The starting binder covers a largely nonpolar face of its target, where strand residues Ile34 and Ile84 lie near His100. Gln83 and Glu98 add polar and charged points, and a loop carrying Leu102, Pro103 and Ile105 borders the patch. The target is a MoaD/ThiS family protein from Alphaproteobacteria, and the binder is a nanobody, a single antibody domain that uses three loops, CDR1 to CDR3, and some framework residues. Nothing here was measured at the bench: every structure and every effect on binding is a computed prediction.

Target sequence: MPEQAVAPHPNPLPMLERGTGKGNGSPMAHVTLIGNLRQFTGGVTELDIEAANVRQLFVRLGEKHPALAPHLEKGLAVAIDGQIYQDALLQQIGSDSEVHILPQIAGG

Starting binder sequence: QVQLVESGGGLVQPRGSLRLSCAASGFTFSTFLMSWYRQAPGKEREMVSTINKDGTNPNYSDSVKGRFTISRDNAKNTVYLHMNSLKPEDTAVYYCNAIGKRIEPWGQGTQVTVSS

A model of the two together, with the target as the first chain:
């Protein structure tokens, strides 16, 4: 059967090679934790985090403050420049955006 | 001088209604997300409701969903909380909060007391 011949040459995935072009840094967001979220950071309420979207923001915020990470995983709302986003992990964060992490308000 | 002033609190019987108002001054109200919080005695302050700067996407905690309605009037620099079907558990000081560019002001609070 001709299908028994195994081609050792996989086509390179151009998408993976594009990943090496990440020379540009992510935007710097000024992040403020609202309400009782400060209890999970030892009282820190403001920080600057390099993140291009909400997913990256939550990952990096949870790395800096591990006690906050389980709450981020439950899906906290995020206000970006006066607009609330929920369950929108790919929402982009602009350069010098004001980002507010809100306490859980939905699903209680 | 940045200011948020709540009004409309008071004593009301269970199943009653109240409308809270929060008047803003000293900042560009139409660029801020507005929220209502409440704090009952001995409890931490909790978020009750929030609304986008343009009046879209109102959100509510599960404890008030279906009973409370948030709205805003950007021409009057005011956010409202219409509270219906009030319960003793809604007794708290209610605070208005604005979040936006570099400031996150809070009002002084207005007391809501629900008792028979």
């Amino acid at each position: 059967m001709p299908e028994q011949a195994v081609a050792p040459h996989p086509n390179p995935l151009p998408m993976l090679e594009r990943g090496t072009g990440k020379g540009n840094g992510s935007p710097m967001a000024h992040v403020t934790l609202i309400g009782n979220l400060r209890q999970f950071t030892g009282g820190v309420t403001e920080l600057d985090i390099e993140a291009a979207n909400v997913r990256q923001l939550f990952v990096r915020l949870g790395e800096k403050h591990p006690a906050l990470a389980p709450h981020l995983e439950k899906g906290l709302a995020v206000a970006i420049d006066g607009q609330i986003y929920q369950d929108a992990l790919l929402q982009q964060i602009g350069s010098d955006s004001e980002v507010h992490i809100l306490p859980q308000i939905a699903g209680g | 001088q940045v200011q948020l002033v709540e009004s409309g609190g008071g004593l009301v019987q269970p199943r009653g209604s109240l409308r809270l108002s929060c008047a803003a001054s000293g900042f560009t109200f139409s660029t801020f997300l507005m929220s209502w919080y409440r704090q009952a005695p001995g409890k931490e302050r909790e978020m009750v409701s929030t609304i986008n700067k343009d009046g879209t996407n109102p959100n509510y905690s599960d404890s008030v969903k279906g009973r409370f309605t948030i709205s805003r009037d950007n021409a009057k620099n005011t956010v409202y909380l219409h509270m219906n079907s009030l319960k003793p558990e809604d007794t708290a000081v209610y605070y208005c909060n604005a979040i936006g560019k570099r400031i996150e002001p809070w009002g002084q609070g207005t007391q809501v007391t629900v008792s028979s």

Residues are numbered sequentially along each chain, not by an antibody scheme. The parent is the best design so far, and each mutant is compared with it.

## Mutant 1

Q: Is the p.Asn57Met, p.Gly100Tyr mutant predicted to outperform the parent at binding?

A: No, it is predicted to underperform by a wide margin, so the parent stays. In the parent, Asn57 in CDR2 only grazes target Ile84, and Gly100 in CDR3 lies lightly against target Glu98 and His100. With both mutations, the model finds no reliable placement for the binder. Both new side chains are larger, and crowding is a possible reason, but the pair cannot be separated.

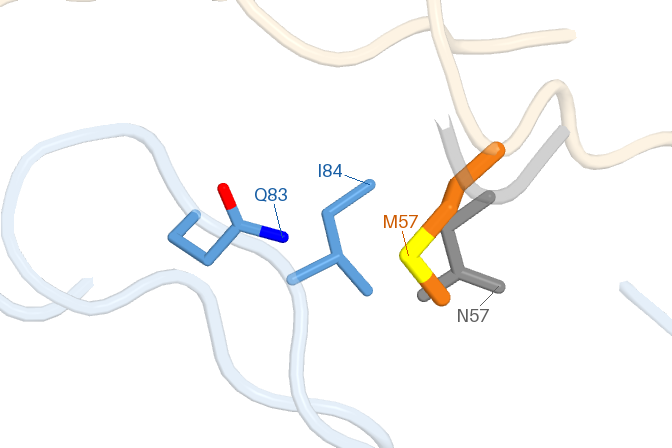
Close-up of p.Asn57Met near target Gln83 and Ile84, with the old side chain gray, the new one orange and the target's residues blue. Each close-up shows one of several predicted models, with close polar atoms joined by dashes; the discussion ignores those that don't recur across predictions.

## Mutant 2

Q: How would p.Lys53Tyr with p.Ile99Phe change the binder's engagement with the target?

A: It is predicted to weaken engagement greatly, and the parent is kept. Lys53 in CDR2 hydrogen-bonds through its side chain to the backbone of target Asp81, pairs backbone to backbone with Gly82, and packs against Gly82 and Gln83. Ile99 in CDR3 packs against target Ile34 and His100. The mutant yields no trustworthy pose. Tyrosine's rigid ring may fit poorly where lysine's flexible chain lay, but p.Ile99Phe could equally be involved.

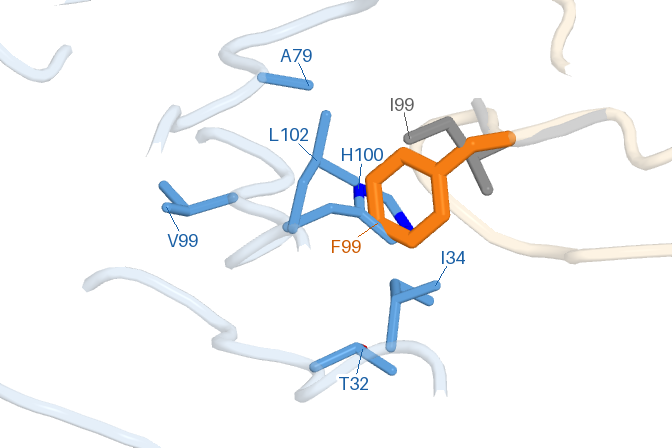
Close-up of p.Ile99Phe, laid onto the earlier design's pose, near target Ile34, His100 and Leu102.

## Mutant 3

Q: Predict the consequence of p.Lys53Tyr with p.Asn57Pro for target engagement.

A: Probably much weaker engagement; the parent is unchanged. The Lys53 contacts with target Asp81, Gly82 and Gln83 are again at stake, along with the slight touch of Asn57 on Ile84. Once more the model cannot place the binder with confidence. Tyr53 has now appeared in two failing mutants, which raises suspicion without isolating it.

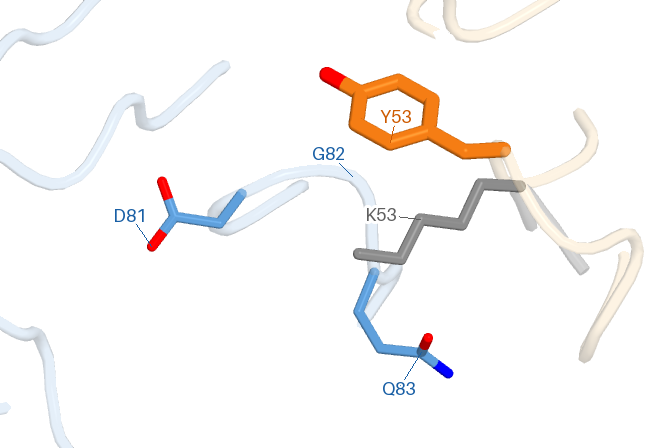
Close-up of p.Lys53Tyr near target Asp81, Gly82 and Gln83.

## Mutant 4

Q: Does the p.Asn52Ser, p.Ile99Phe mutant bind better than the parent, by prediction?

A: No, the two are predicted to perform about alike, so the parent keeps Asn52 and Ile99. Asn52 in CDR2 packs against target Gln83, hydrogen-bonds to it, and also bonds to the backbone of Ile84. Ser52 loses only the hydrogen bond to Gln83. Phe99 still packs against Ile34 and His100. The pose shifts, however: Met47 leaves target Leu102, while Glu104 loses its hydrogen bond to His100 and its uneasy closeness to the like-charged Glu46. Such losses and reliefs may cancel out.

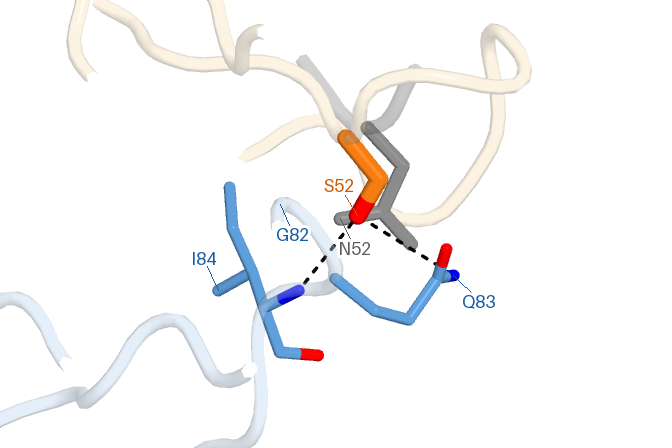
Close-up of p.Asn52Ser near target Gly82, Gln83 and Ile84.

## Mutant 5

Q: How would p.Lys53Gln with p.Glu104His alter engagement with the target?

A: It is predicted to weaken engagement greatly, leaving the parent in place. Lys53 holds the contacts already described. Glu104 in CDR3 packs against target Ile34 and His100 and hydrogen-bonds to His100, though it also sits near the like charge of Glu46. No dependable pose emerges for the mutant, so the contacts cannot show which mutation does the harm.

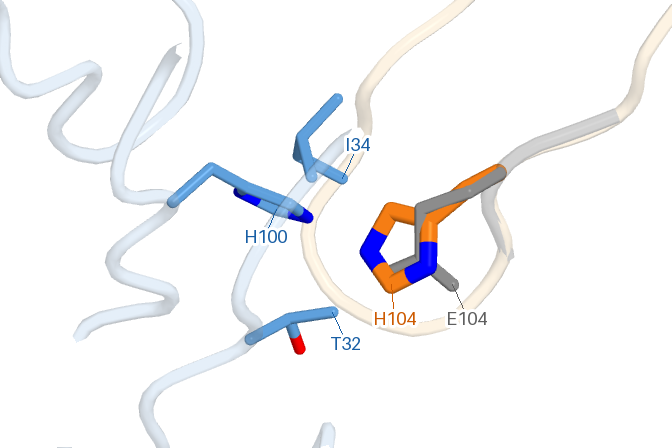
Close-up of p.Glu104His, laid onto the earlier design's pose, near target Thr32, Ile34 and His100.

## Mutant 6

Q: Predict the consequence of p.Asn52Ser with p.Lys53Thr for target engagement.

A: Probably stronger engagement, and this mutant becomes the new parent, carrying Ser52 and Thr53. Ser52 still packs against target Gln83 and bonds to the backbone of Ile84. Thr53 keeps the backbone pairing and packing with Gly82 but gives up lysine's contacts with Asp81 and Gln83. Elsewhere, Leu33 gains packing on target Ala79 and His100, and Thr50 on Ile84; Met47 loses Leu102, and Glu104 loses its hydrogen bond to His100 and its closeness to Glu46. Smaller side chains may let the binder settle better on the nonpolar surface, though the credit is shared.

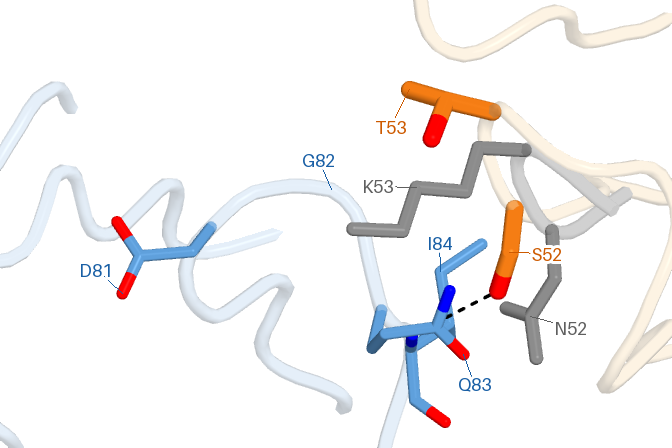
Close-up of p.Asn52Ser and p.Lys53Thr near target Asp81, Gly82, Gln83 and Ile84.

## Mutant 7

Q: Would p.Ile51Leu with p.Ser52Ile be expected to outperform the parent at binding?

A: No, it is predicted to underperform badly, and the parent remains. Ile51 in CDR2 just grazes target Ile84, whereas Ser52 packs against Gln83 and bonds to the backbone of Ile84. The mutant has no credible pose. Isoleucine's side chain cannot form a hydrogen bond, so losing the Ser52 bond is a plausible part of the cost.

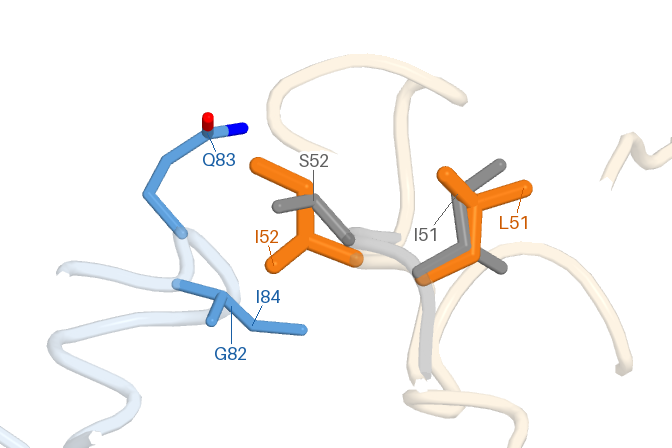
Close-up of p.Ser52Ile and p.Ile51Leu, laid onto the earlier design's pose, near target Gly82, Gln83 and Ile84.

## Mutant 8

Q: How would p.Thr53Ser with p.Asn57Asp change the binder's hold on the target?

A: It is predicted to weaken the hold greatly, so the parent stands. Thr53 pairs with target Gly82 through its backbone and packs against it, and in this parent Asn57 hydrogen-bonds to Gln83. The mutant's placement is too uncertain to read. Asp57 brings a negative charge close to nonpolar Ile84, a possible penalty, but p.Thr53Ser is not ruled out.

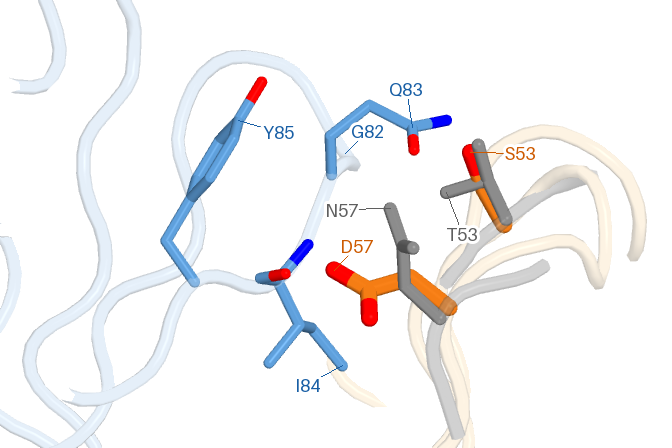
Close-up of p.Thr53Ser and p.Asn57Asp, laid onto the earlier design's pose, near target Gly82, Gln83 and Ile84.

## Mutant 9

Q: Predict the consequence of p.Leu33Trp with p.Asp54Pro for target engagement.

A: Probably far weaker engagement; the parent is retained. Leu33 in CDR1 packs against target Ala79, Gly82, Ile84 and His100, and Asp54 in CDR2 hydrogen-bonds to Gln83. The model offers no firm pose for the mutant. Tryptophan may be too large for leucine's place, and proline's side chain cannot replace the hydrogen bond; either could contribute.

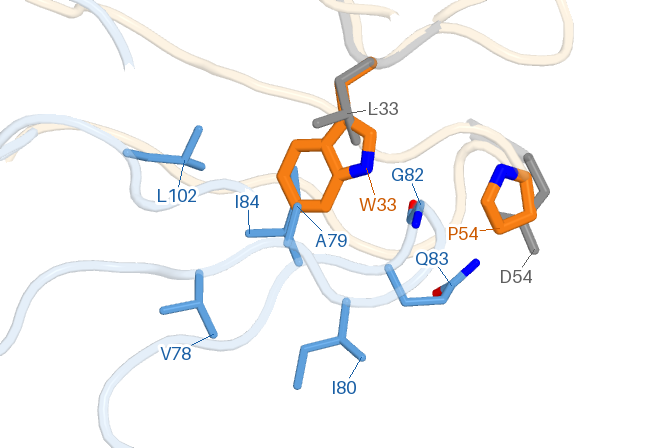
Close-up of p.Leu33Trp and p.Asp54Pro, laid onto the earlier design's pose, near target Ala79, Gly82, Gln83 and Ile84.

## Mutant 10

Q: Is the p.Asn57Pro, p.Glu104Gln mutant predicted to outperform the parent?

A: Yes, it is predicted to outperform, and it becomes the parent with Pro57 and Gln104. Pro57 trades asparagine's hydrogen bond to target Gln83 for packing against Ile84. Glu104 gives up a salt bridge with target Arg38, and Gln104 makes no lasting contact. Thr56 also loses a hydrogen bond to Gln83. The nonpolar match at Ile84 may outweigh these polar losses, although the two mutations are not tested apart.

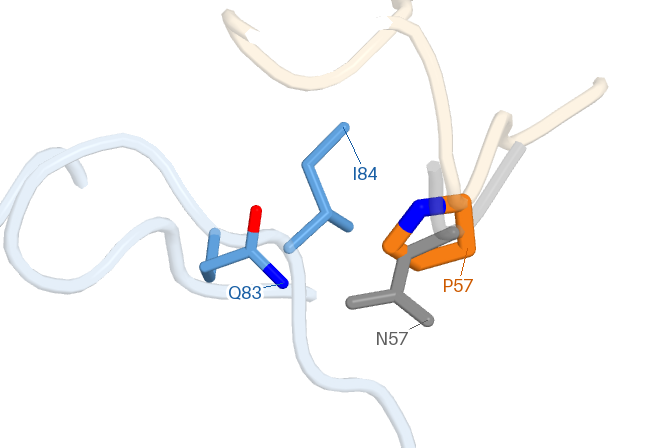
Close-up of p.Asn57Pro near target Gln83 and Ile84.

## Mutant 11

Q: How would p.Phe32Tyr with p.Ile99Phe change the binder's engagement with the target?

A: It is predicted to strengthen engagement, so Tyr32 and Phe99 enter the new parent. Residue 32 in CDR1 has no lasting target contact before or after. Phe99 keeps isoleucine's packing on target Ile34 and His100 and adds Leu102, which Thr50 now reaches too. Against this, Leu33 loses His100 and Lys101 loses its salt bridge with Glu98. The broader nonpolar contact of Phe99 is a likely contributor, not a proven one.

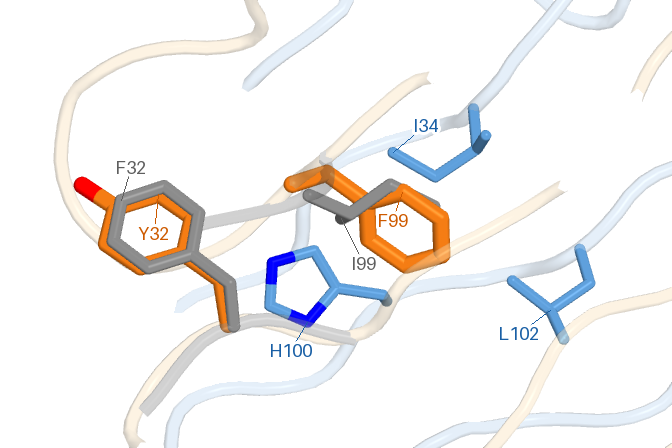
Close-up of p.Ile99Phe and p.Phe32Tyr near target Ile34, His100 and Leu102.

## Mutant 12

Q: Predict the consequence of p.Ile51Pro with p.Pro58Lys for target engagement.

A: Probably much weaker engagement, and the parent does not change. Ile51 and Pro58, both in CDR2, each make only marginal contact with target Ile84. Pro51 keeps that slight touch, while Lys58 loses it. Such small changes do not explain so large a predicted drop.

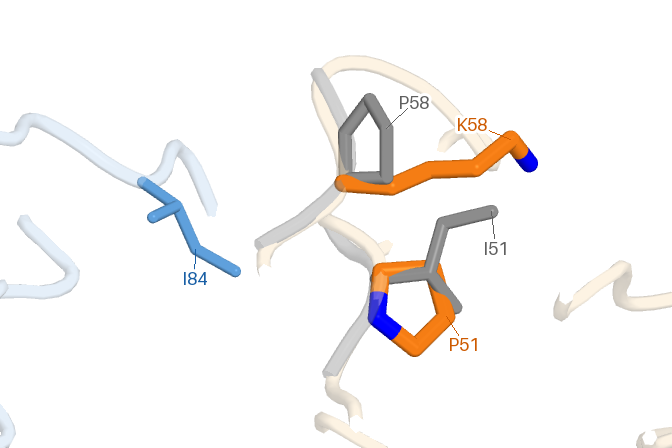
Close-up of p.Ile51Pro and p.Pro58Lys near target Ile84.

## Mutant 13

Q: Does the p.Pro57Ile, p.Asn59Tyr mutant outperform the parent in the predictions?

A: Yes, it is predicted to outperform, and Ile57 and Tyr59 pass into the new parent. Ile57 keeps proline's packing on target Ile84 and adds Gln83. Asn59 packs against Ile84 alone, while Tyr59 also covers Ala77, Gln86 and Leu102. Ser52 exchanges its bond to the Ile84 backbone for one to Gln83 and packs on Ile84, and Ser63 gains packing on Gly107. Tyrosine's large aromatic ring plausibly suits this mostly nonpolar area, but the gain belongs to the pair.

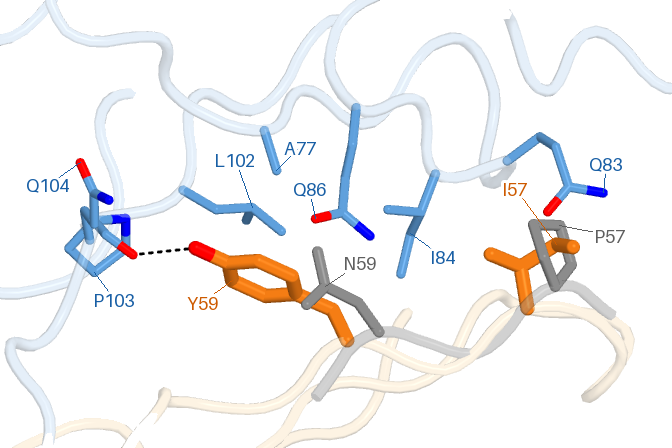
Close-up of p.Asn59Tyr and p.Pro57Ile near target Ala77, Gln83, Ile84, Gln86 and Leu102.

## Mutant 14

Q: How would p.Ile51Asn with p.Phe99Leu affect engagement with the target?

A: It is predicted to weaken engagement greatly, and the parent holds. Asn51 still only skims target Ile84. Leu99 keeps Ile34 but loses the packing of Phe99 on His100 and Leu102. Met47 also leaves Ile105, and Ile103 leaves Thr32 and Ile34; a new hydrogen bond from Thr53 to the Gly82 backbone does not make up for this. Leucine's lack of an aromatic ring may matter, but p.Ile51Asn clouds the comparison.

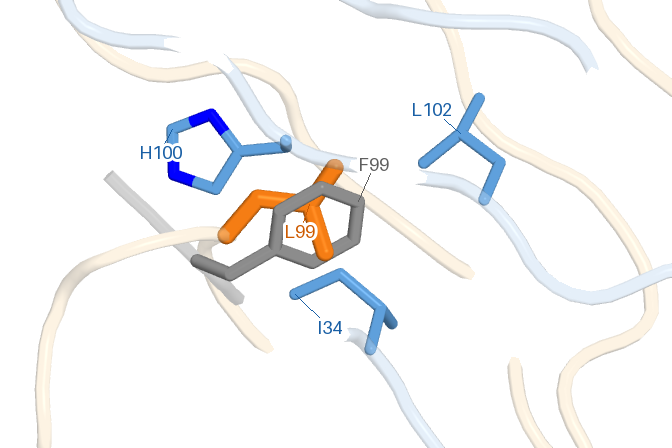
Close-up of p.Phe99Leu near target Ile34, His100 and Leu102.

## Mutant 15

Q: Predict the consequence of p.Tyr59Asn with p.Phe99Leu for target engagement.

A: Probably far weaker engagement, so the parent is kept. Asn59 packs only against target Ile84, losing tyrosine's reach to Ala77, Gln86 and Leu102, and Leu99 again keeps only Ile34. The pose moves as well: Ile57 loses Gln83, the Gly100 backbone loses its hydrogen bond to His100, and Ile103 loses Thr32. Two smaller side chains leave less contact, which fits the drop without dividing the blame.

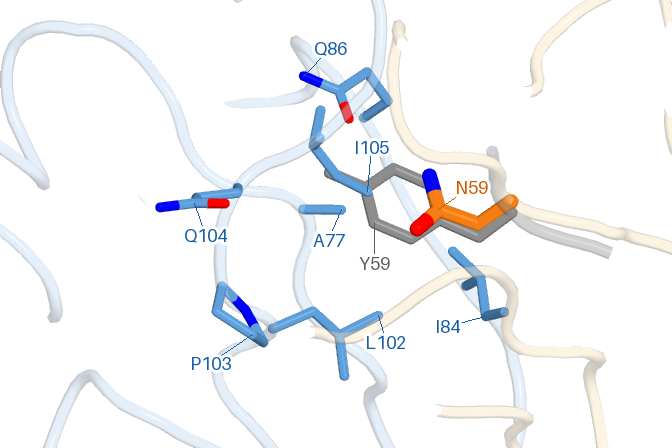
Close-up of p.Tyr59Asn near target Ala77, Ile84, Gln86 and Leu102.

## Mutant 16

Q: Would the p.Ile51Leu, p.Ile57Phe mutant be expected to outperform the parent at binding?

A: No, it is predicted to underperform, and the parent stays. Leu51 touches target Ile84 as lightly as Ile51 did. Phe57 still packs on Ile84 but drops Gln83. Ser52 loses its hydrogen bond to Gln83, Tyr59 its packing on Ile84, and Ile103 its packing on Thr32, while Lys101 gains packing on Glu98. The bulk of Phe57 may disturb its neighbours, though p.Ile51Leu could share the effect.

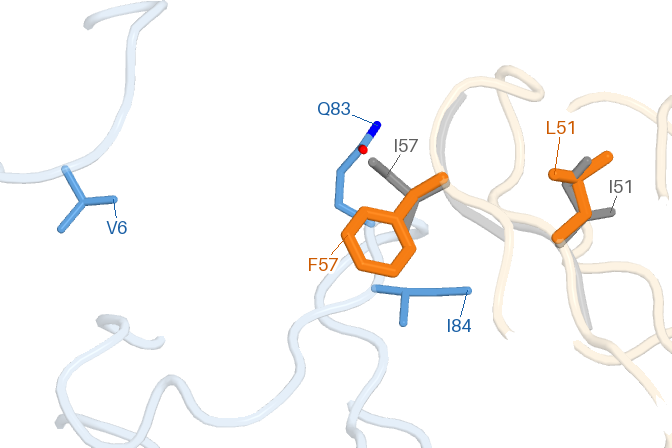
Close-up of p.Ile57Phe and p.Ile51Leu near target Gln83 and Ile84.

## Mutant 17

Q: How would p.Thr50Val with p.Ile57His change the binder's engagement with the target?

A: It is predicted to weaken engagement, leaving the parent unbeaten. Val50 packs against target Ile84 just as Thr50 did. His57 gives up isoleucine's packing on Gln83 and Ile84 for a hydrogen bond to Gln83. Asp54 gains a bond to Gln83 and Lys101 packs on Glu98, but Ser52 loses its bond to Gln83, and Ile103 loses Thr32 and Ile34. A more polar residue 57 may suit Ile84 less well, though p.Thr50Val is not cleared.

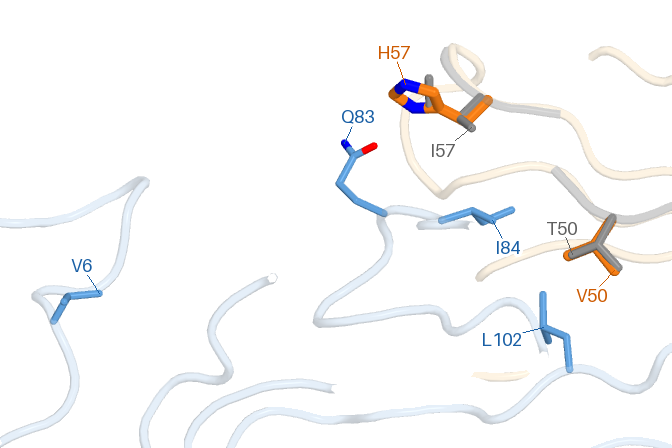
Close-up of p.Ile57His and p.Thr50Val near target Gln83, Ile84 and Leu102.

## What this target wants from a binder

The best design overall is the parent formed by p.Pro57Ile with p.Asn59Tyr. It is predicted to bind far better than the starting binder.

Final binder sequence: QVQLVESGGGLVQPRGSLRLSCAASGFTFSTYLMSWYRQAPGKEREMVSTISTDGTIPYYSDSVKGRFTISRDNAKNTVYLHMNSLKPEDTAVYYCNAFGKRIQPWGQGTQVTVSS

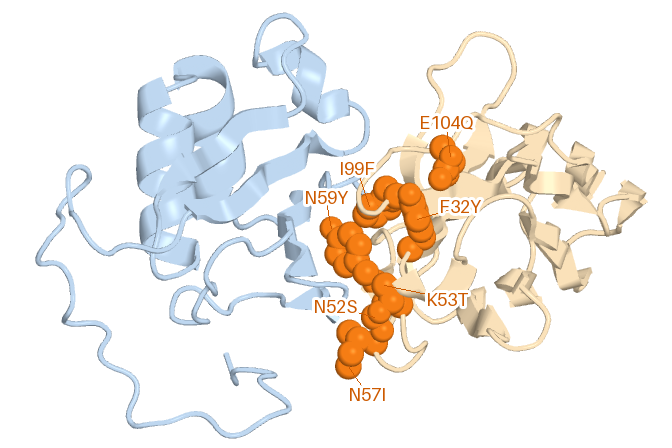
The whole final complex, with the target pale blue, the binder pale orange, and the side chains that differ from the start shown as orange spheres.

The predictions favor a binder that lays nonpolar side chains over target Ile34, Ile84 and Leu102 and keeps a few well-placed polar contacts around them. In CDR2, position 57 does best with a compact nonpolar residue, first proline and then isoleucine; aspartate, histidine, methionine and phenylalanine all appear in losing mutants, each beside another mutation. Position 59 favors tyrosine, whose ring spreads over Ala77, Ile84, Gln86 and Leu102. Small serine and threonine serve well at 52 and 53, where Ser52 bonds to Gln83 and Thr53 pairs with Gly82 through its backbone. Tyrosine and glutamine at 53, and isoleucine at 52, occur only in mutants that fare far worse.

In CDR3, position 99 favors phenylalanine against Ile34, His100 and Leu102. Its record is mixed, with one failure, one draw and one gain, but leucine there falls far behind twice. Ile103 adds nonpolar packing on Thr32 and Ile34, and Lys101 offers a positive charge to Glu98. Leu33 in CDR1 packs on Ala79, Gly82 and Ile84, and the one mutant with tryptophan there does poorly.

Position 51 is best left as isoleucine: it barely meets the target, yet every mutant that changes it is predicted to lose. Because the mutations were always made in pairs, these preferences are leads to test one at a time, not settled rules.